Interface edits in a nanobody against a Haloferula DUF4259 domain-containing protein

The target is a DUF4259 domain-containing protein from Haloferula: MGSWDTTAFANDTAADWLAELVETSGWSMIDEAFSSVIAAGGDFIEAQQGEEAIAAAEVVAWINGQPGDTAEDTDALEEWIDEQEFEADANRAKRARKVVDRIFNEPSELRTQWEEEGEFDDWRKELTSLKDRLAGG

The starting nanobody, numbered sequentially along its chain, is: QVQLQESGGGLVQPGGSLRLSCAASGFTVSEYLMYWVRQAPEKGLEWVSTITKTLGRKYYKDSVKGRFTVSRDNAKNTLYLQMNSLKPEDAAQYYCARYDFEKDTLAYRGQGTQVTVSS

Computed backbone of the complex, before any changes:
Amino acid sequence: MGSWDTTAFANDTAADWLAELVETSGWSMIDEAFSSVIAAGGDFIEAQQGEEAIAAAEVVAWINGQPGDTAEDTDALEEWIDEQEFEADANRAKRARKVVDRIFNEPSELRTQWEEEGEFDDWRKELTSLKDRLAGG
Amino acid sequence: QVQLQESGGGLVQPGGSLRLSCAASGFTVSEYLMYWVRQAPEKGLEWVSTITKTLGRKYYKDSVKGRFTVSRDNAKNTLYLQMNSLKPEDAAQYYCARYDFEKDTLAYRGQGTQVTVSS
């Protein structure tokens, strides 16, 4: 499984997760990704788990009108959001921020991988941008 | 009526194995985020394992990873926890649980099943 950039959608896990998301309705799959991280509490967060939840957090930012810059093809996601008729959701944005913070902190496999790959500062900046956009919604 | 019934607990020696079952009624297990949690005497409730509904992702508490496997049988509407290489610290009352997104809590769990590990 690979990652090609530090942004939320730039990895195989996020791409697969998004492909499934756009075949569902409502908040359910987004909420599931967040609840998986929350349920683990202070326990170890796997990289795939973290990547899915960060992708879900970015989708919340998109729904709230605060999308991040990405080189990825987001046409299907944009069409899906339009079809759902979502309204901005401050409570889910707050939950998403907590989840992103949890994934950024130890114990977290995704954090360890970025520290080892030498792009940790770029990843930290991307997560900071994501949290800021979730707060500005 | 949402109901969960755990079974399969018992007494086992260190290094032994047990398979826990969680029979569900009133809902379909594959449509919900499902958990195994446990509670040792005078301890709080501790998360053990998660299986997600849509992608079937399986996550584990670090201390049980590689030893425990969560699974489900949709035809039997049953969740399982295969526990191998059991240690004394795994002794606890084990529960399956369904997450309640509206209350942001584990709203439904059964009576539990006791796992005892002693030499």
């Amino acid at each position: 499984m690979g990652s090609w950039d530090t942004t939320a959608f730039a990895n195989d896990t996020a791409a697969d997760w998004l492909a499934e998301l756009v075949e569902t309705s409502g908040w359910s799959m987004i909420d599931e990704a967040f609840s998986s991280v929350i349920a683990a509490g202070g326990d170890f967060i796997e990289a795939q788990q973290g990547e899915e939840a960060i992708a879900a957090a970015e989708v919340v930012a998109w729904i709230n009108g605060q999308p991040g810059d990405t080189a990825e093809d987001t046409d299907a996601l944009e069409e899906w959001i339009d079809e759902q008729e979502f309204e901005a959701d401050a409570n889910r944005a707050k939950r998403a921020r907590k989840v992103v913070d949890r994934i950024f902190n130890e114990p977290s496999e995704l954090r360890t991988q970025w520290e080892e790959e030498g792009e940790f500062d770029d990843w930290r900046k991307e997560l900071t941008s994501l949290k800021d956009r979730l707060a500005g919604g | 009526q949402v109901q969960l019934q755990e079974s399969g607990g018992g007494l086992v020696q260190p290094g032994g194995s047990l398979r826990l079952s969680c029979a569900a009624s009133g809902f379909t297990v594959s449509e919900y985020l499902m958990y195994w949690v446990r509670q040792a005497p005078e301890k709080g409730l501790e998360w053990v394992s998660t299986i997600t509904k849509t992608l079937g992702r399986k996550y584990y508490k670090d201390s049980v990873k590689g030893r425990f496997t969560v699974s489900r049988d949709n035809a039997k509407n049953t969740l399982y926890l295969q526990m191998n290489s059991l240690k004394p610290e795994d002794a606890a009352q084990y529960y399956c649980a369904r997450y309640d997104f509206e209350k942001d809590t584990l709203a439904y769990r059964g009576q539990g099943t006791q796992v005892t590990v002693s030499s």

All structures and binding outcomes here are computed predictions, not measurements.

1. Following Y59K/F101R, the nanobody is predicted to bind far more weakly than the starting design. Its Tyr59, in CDR2, originally lies against target Ser36, Glu46 and Gln49 and hydrogen-bonds to Glu52, while its Phe101, in CDR3, covers target Asp31 and Glu32. Positive charges might seem suited to these acidic surfaces, but no reliable pose emerges, possibly because aromatic packing is lost.

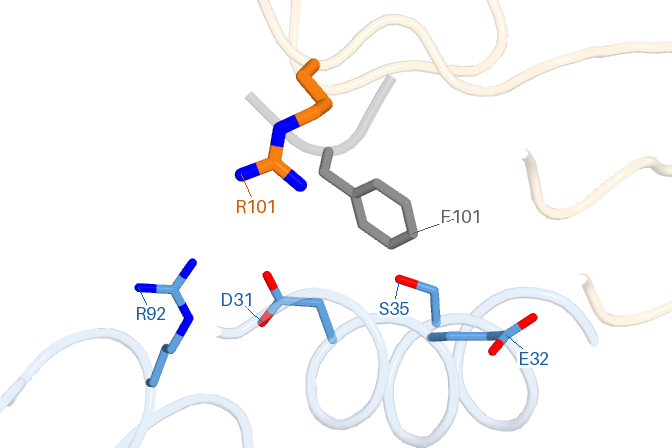
F101R overlaid on the earlier pose near target Asp31, Glu32, Ser35 and Arg92, with the old side chain gray, the new one orange and target residues blue. The close-ups each come from a single predicted structure, whose polar contacts are dashed; some don't hold up in repeat predictions, and the text doesn't count them.

2. After D104E, predicted affinity falls below that of the starting design. Binder Asp104, in CDR3, forms a salt bridge with target Arg95. Glutamate keeps the charge and adds a methylene group, but its placement is uncertain, so the contacts do not explain the loss.

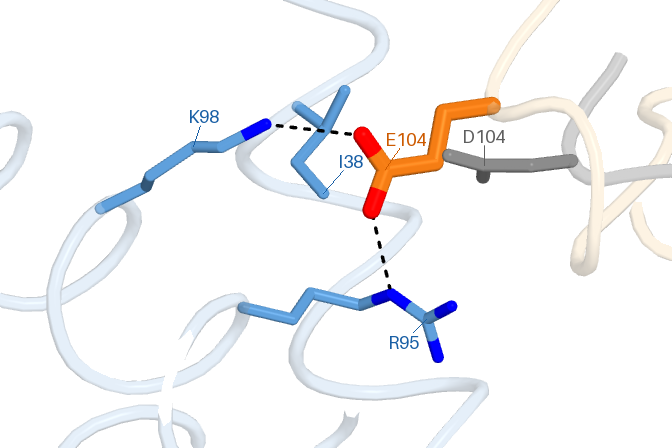
D104E beside target Ile38, Arg95 and Lys98.

3. With T52K/Y59N, the modelled grip on the target is much worse. Binder Thr52, in CDR2, rests against target Glu32. Lysine may be too long for that space, and asparagine cannot cover the surface that binder Tyr59 does. Without a dependable pose, both explanations remain inferences.

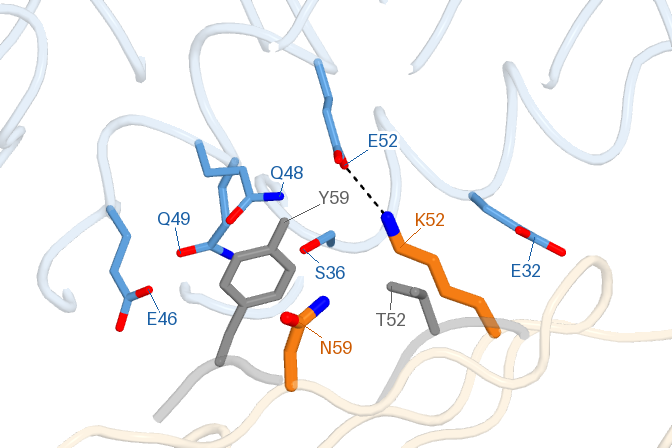
T52K/Y59N among target Glu32, Ser36, Glu46, Gln49 and Glu52.

4. The predicted effect of L33K/K53D on binding is strongly unfavorable. Before the edits, binder Leu33 in CDR1 touches target Ser35, and binder Lys53 in CDR2 hydrogen-bonds to target Ser28 and, through the backbone, Glu32. The new contacts are unresolved, though aspartate near this acidic helix could be repelled.

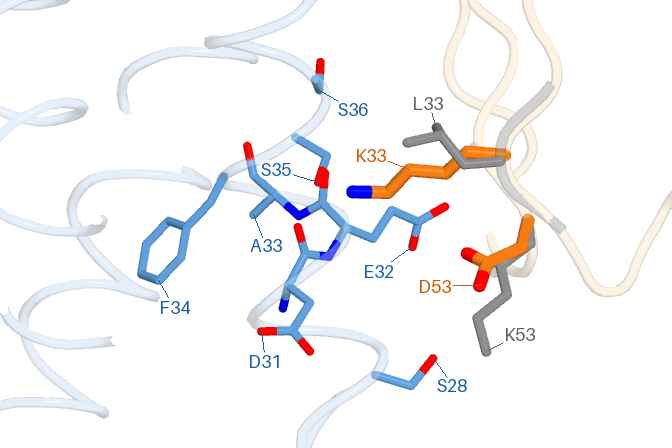
L33K/K53D overlaid on the earlier pose near target Ser28, Asp31, Glu32 and Ser35.

5. For L33M/F101K, the prediction is greatly weakened binding. Methionine keeps binder position 33 hydrophobic, whereas lysine replaces the ring lying on target Asp31 and Glu32 with a flexible, charged chain. Loss of the ring is a plausible cause, but the pose is unreliable and neither edit is tested alone.

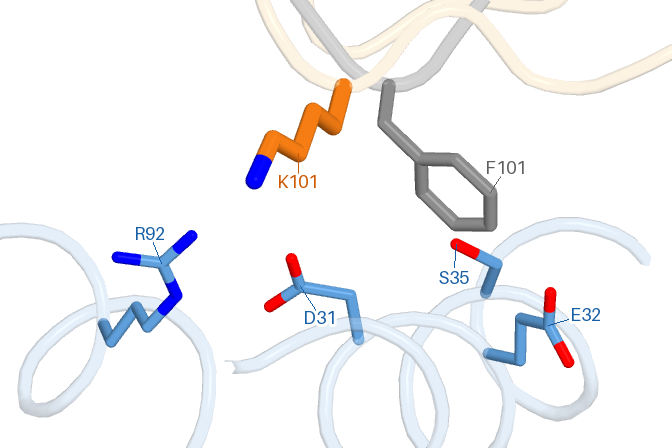
F101K beside target Asp31, Glu32, Ser35 and Arg92.

6. Following K53D/F101V, the nanobody is expected to bind much more weakly. Aspartate again replaces the lysine that reaches target Ser28, and valine offers less surface to target Asp31 and Glu32 than phenylalanine. Repulsion and reduced packing could both contribute, although the model settles on no clear arrangement.

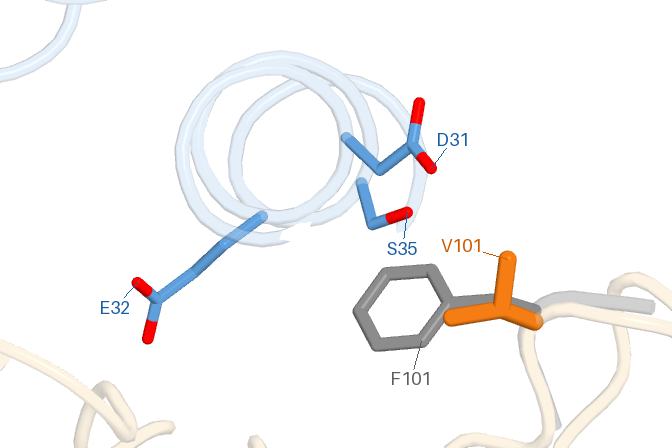
F101V overlaid on the earlier pose near target Asp31, Glu32 and Ser35.

7. With L33H/T52R, the predicted grip is far worse, and the starting design remains the best design so far. The original side chains sit against target Ser35 and Glu32, respectively. A polar ring and a long arginine may fit poorly against this helix, but there is no trustworthy pose to confirm it.

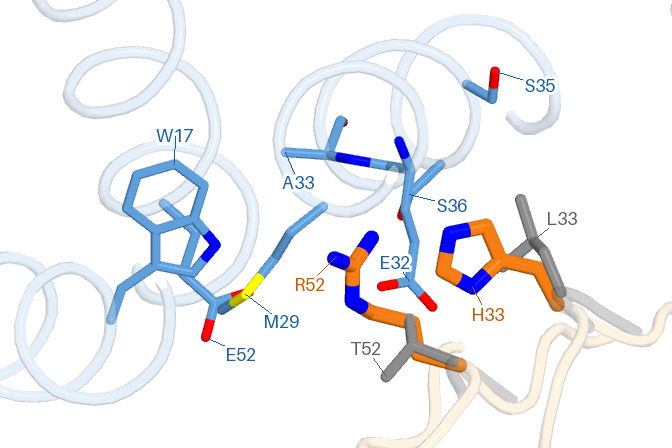
L33H/T52R overlaid on the earlier pose near target Trp17, Met29, Glu32, Ser35 and Ser36.

8. The computed effect of K53H/Y99W is favorable, and both edits are carried forward. Binder His53 gives up the hydrogen bond to target Ser28, but keeps the backbone bond to Glu32 and now leans on that residue. In CDR3, where Tyr99 touched target Ser35, tryptophan hydrogen-bonds to it and extends over Ile38 and Ala39. Either edit could account for the gain.

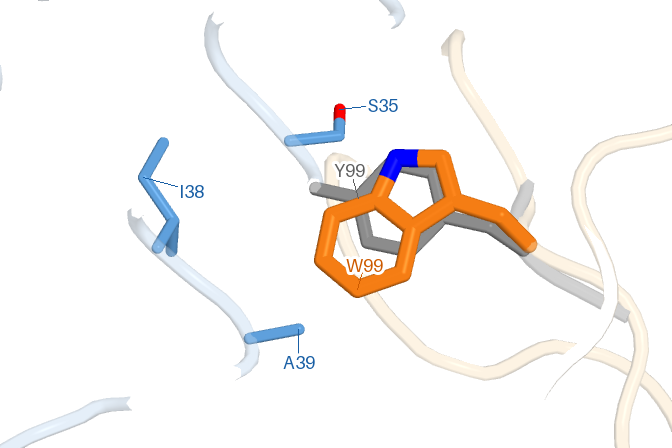
Y99W beside target Ser35, Ile38 and Ala39.

9. For T54V, predicted binding is greatly improved over design 8, and the edit is retained. Valine, in CDR2, replaces threonine's hydroxyl with a methyl group. It loses the side-chain hydrogen bond to target Glu32, keeps the backbone one, and spreads its packing from Met29 to Ser28 and Glu32. Binder Thr52 and Leu55 gain hydrogen bonds to target Glu32, the latter through the backbone, while binder Leu33, Tyr35 and His53 lose some packing. A nonpolar side chain of similar size seems to seat the loop better.

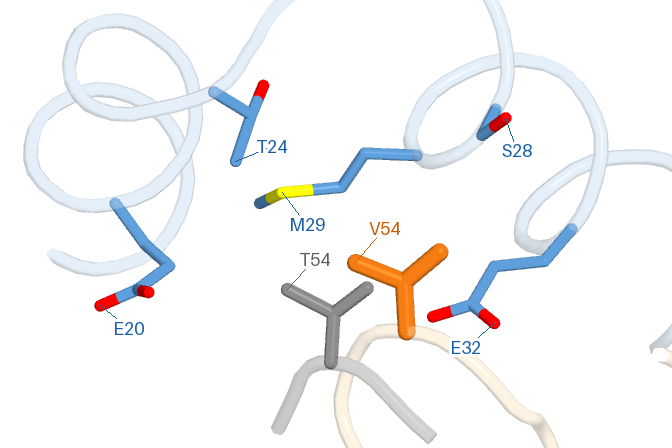
T54V among target Glu20, Thr24, Ser28, Met29 and Glu32.

10. For T52N/Y59L, the prediction is much weaker binding than in design 9, now the best design so far. There, binder Thr52 hydrogen-bonds to target Glu32, and binder Tyr59 lies along target Ser36 and Gln49. The variant cannot be placed with confidence; altered hydrogen-bond geometry or the missing ring may be responsible.

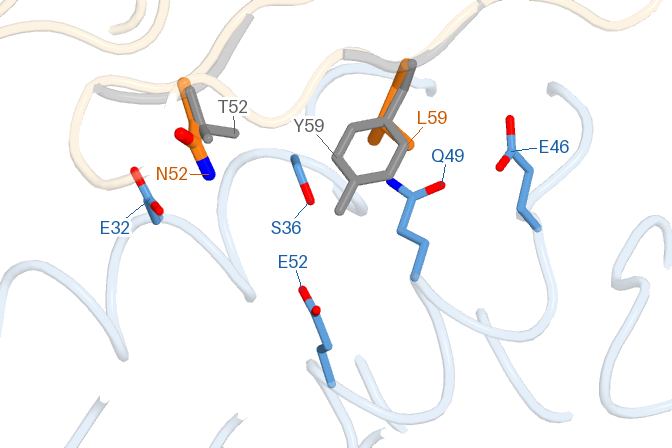
T52N/Y59L overlaid on the earlier pose near target Glu32, Ser36 and Gln49.

11. Following R57Y/F101E, the nanobody is predicted to bind far more weakly. In CDR2, Tyr57 touches target Glu52 but cannot form arginine's salt bridge with it. Binder Glu101 gains a hydrogen bond to target Ser35 and a salt bridge with Arg95, yet puts negative charge beside Asp31, where phenylalanine packed. Binder Leu55 also loses its backbone bond to target Glu32. These costs apparently outweigh the new contacts.

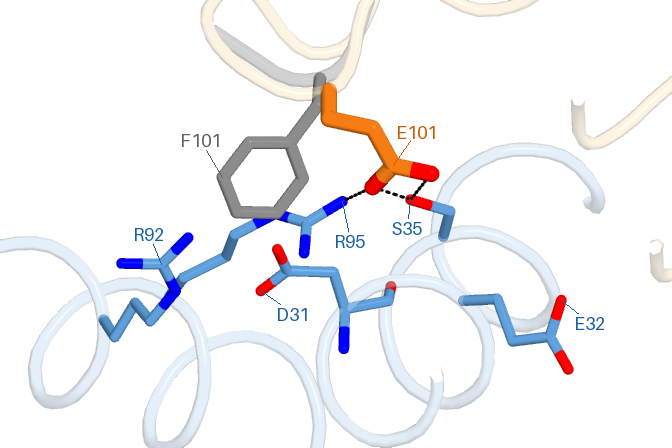
F101E among target Asp31, Glu32, Ser35, Arg92 and Arg95.

12. After W99D, predicted affinity is about level with design 9, which remains the best design so far. Aspartate preserves the hydrogen bond to target Ser35 but loses tryptophan's packing against Ser35, Ile38 and Ala39. Binder Leu33 and Tyr35 regain contact with target Glu32 and Ala39, respectively, perhaps compensating. A large ring thus seems dispensable here.

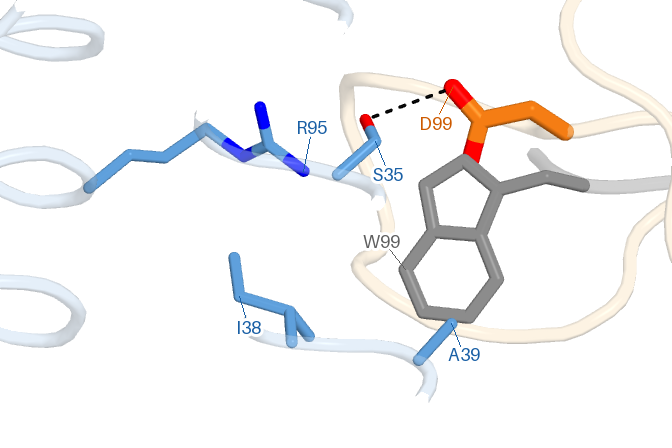
W99D beside target Ser35, Ile38, Ala39 and Arg95.

13. With V54H/R57S, the modelled grip is much worse. Binder His54 reaches target Thr24 and hydrogen-bonds to Ser28, but lacks valine's packing against Glu32, which also loses its bonds from binder Thr52 and Leu55. Binder Ser57 offers target Glu52 a hydrogen bond in place of the salt bridge. Both the disturbed loop and the missing charge may matter.

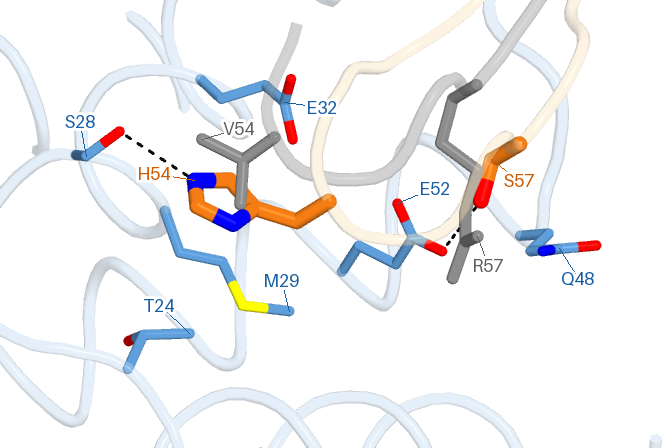
V54H/R57S among target Thr24, Ser28, Met29, Glu32 and Glu52.

14. The predicted effect of L33I/R57Y is strongly unfavorable. Binder Ile33 trades contact with target Ser35 for Glu32, and binder Tyr57 rests on target Gln48 and Glu52 without a salt bridge. The pose shifts, and binder Thr52, His53 and Val54 lose their hydrogen bonds to target Glu32. Every design lacking binder Arg57 fares poorly, suggesting that its charge matters, although each carries another edit.

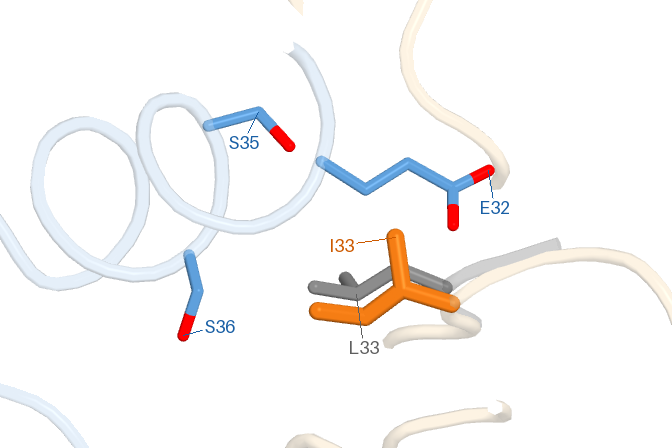
L33I near target Glu32, Ser35 and Ser36, with the earlier binder overlaid on the new pose.

15. For V54T/D104G, computed binding is greatly weakened. Threonine reverses the favorable edit of design 9, and glycine removes the side chain that touches target Ile38 and pairs with Arg95. No convincing pose results. The reversal probably contributes, while glycine's share is unknown.

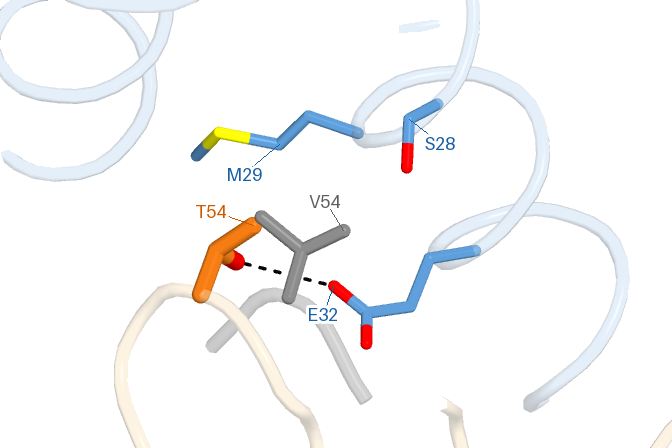
V54T beside target Ser28, Met29 and Glu32.

16. Following D104E/L106A, the nanobody is predicted to bind more strongly than design 9, and both edits are kept. Binder Glu104 retains aspartate's contact with target Ile38 and salt bridge with Arg95, and its longer chain also pairs with Lys98. Binder position 106, in CDR3, makes no persistent target contact before or after. Because D104E alone is unfavorable in design 2, any benefit from it may depend on L106A or the intervening edits.

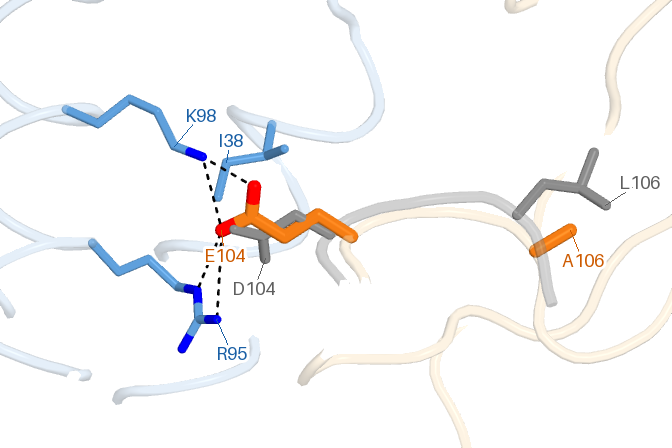
D104E/L106A with target Ile38, Arg95 and Lys98.

Design 16, carrying K53H/T54V/Y99W/D104E/L106A, is the best overall, with a confidently modelled interface and far better predicted binding than the start. Its sequence is: QVQLQESGGGLVQPGGSLRLSCAASGFTVSEYLMYWVRQAPEKGLEWVSTITHVLGRKYYKDSVKGRFTVSRDNAKNTLYLQMNSLKPEDAAQYYCARWDFEKETAAYRGQGTQVTVSS

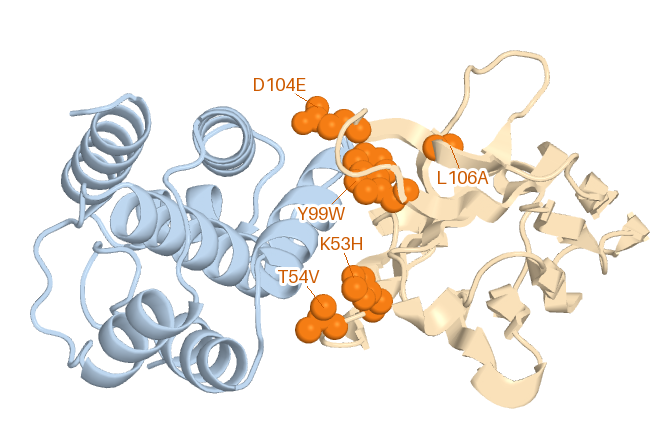
The final complex, with the target pale blue, the binder pale orange and side chains that differ from the start as orange spheres.

The predictions favor a binder whose CDR2 fits closely around target Glu32, with hydrogen bonds from binder Thr52 and through the backbone at positions 53 to 55. The clearest preference is for compact, nonpolar valine at binder position 54, against target Ser28 and Met29. Favored designs also keep Leu33 against target Ser35, an aromatic Tyr59 over target Ser36 and Gln49, and Phe101 beside target Asp31. Binder position 99 accepts tryptophan or aspartate, each hydrogen-bonding to target Ser35.

Around this center, the predictions favor complementary charges: binder Arg57, Lys61 and Lys65 pair with target Glu52, Asp43 and Glu46, respectively, and binder Glu104, in the final background, pairs with target Arg95 and Lys98. They disfavor larger residues at binder position 52, acidic residues at 53 or 101, and loss of Arg57 or the rings at 59 and 101, although these cautions all rest on paired edits.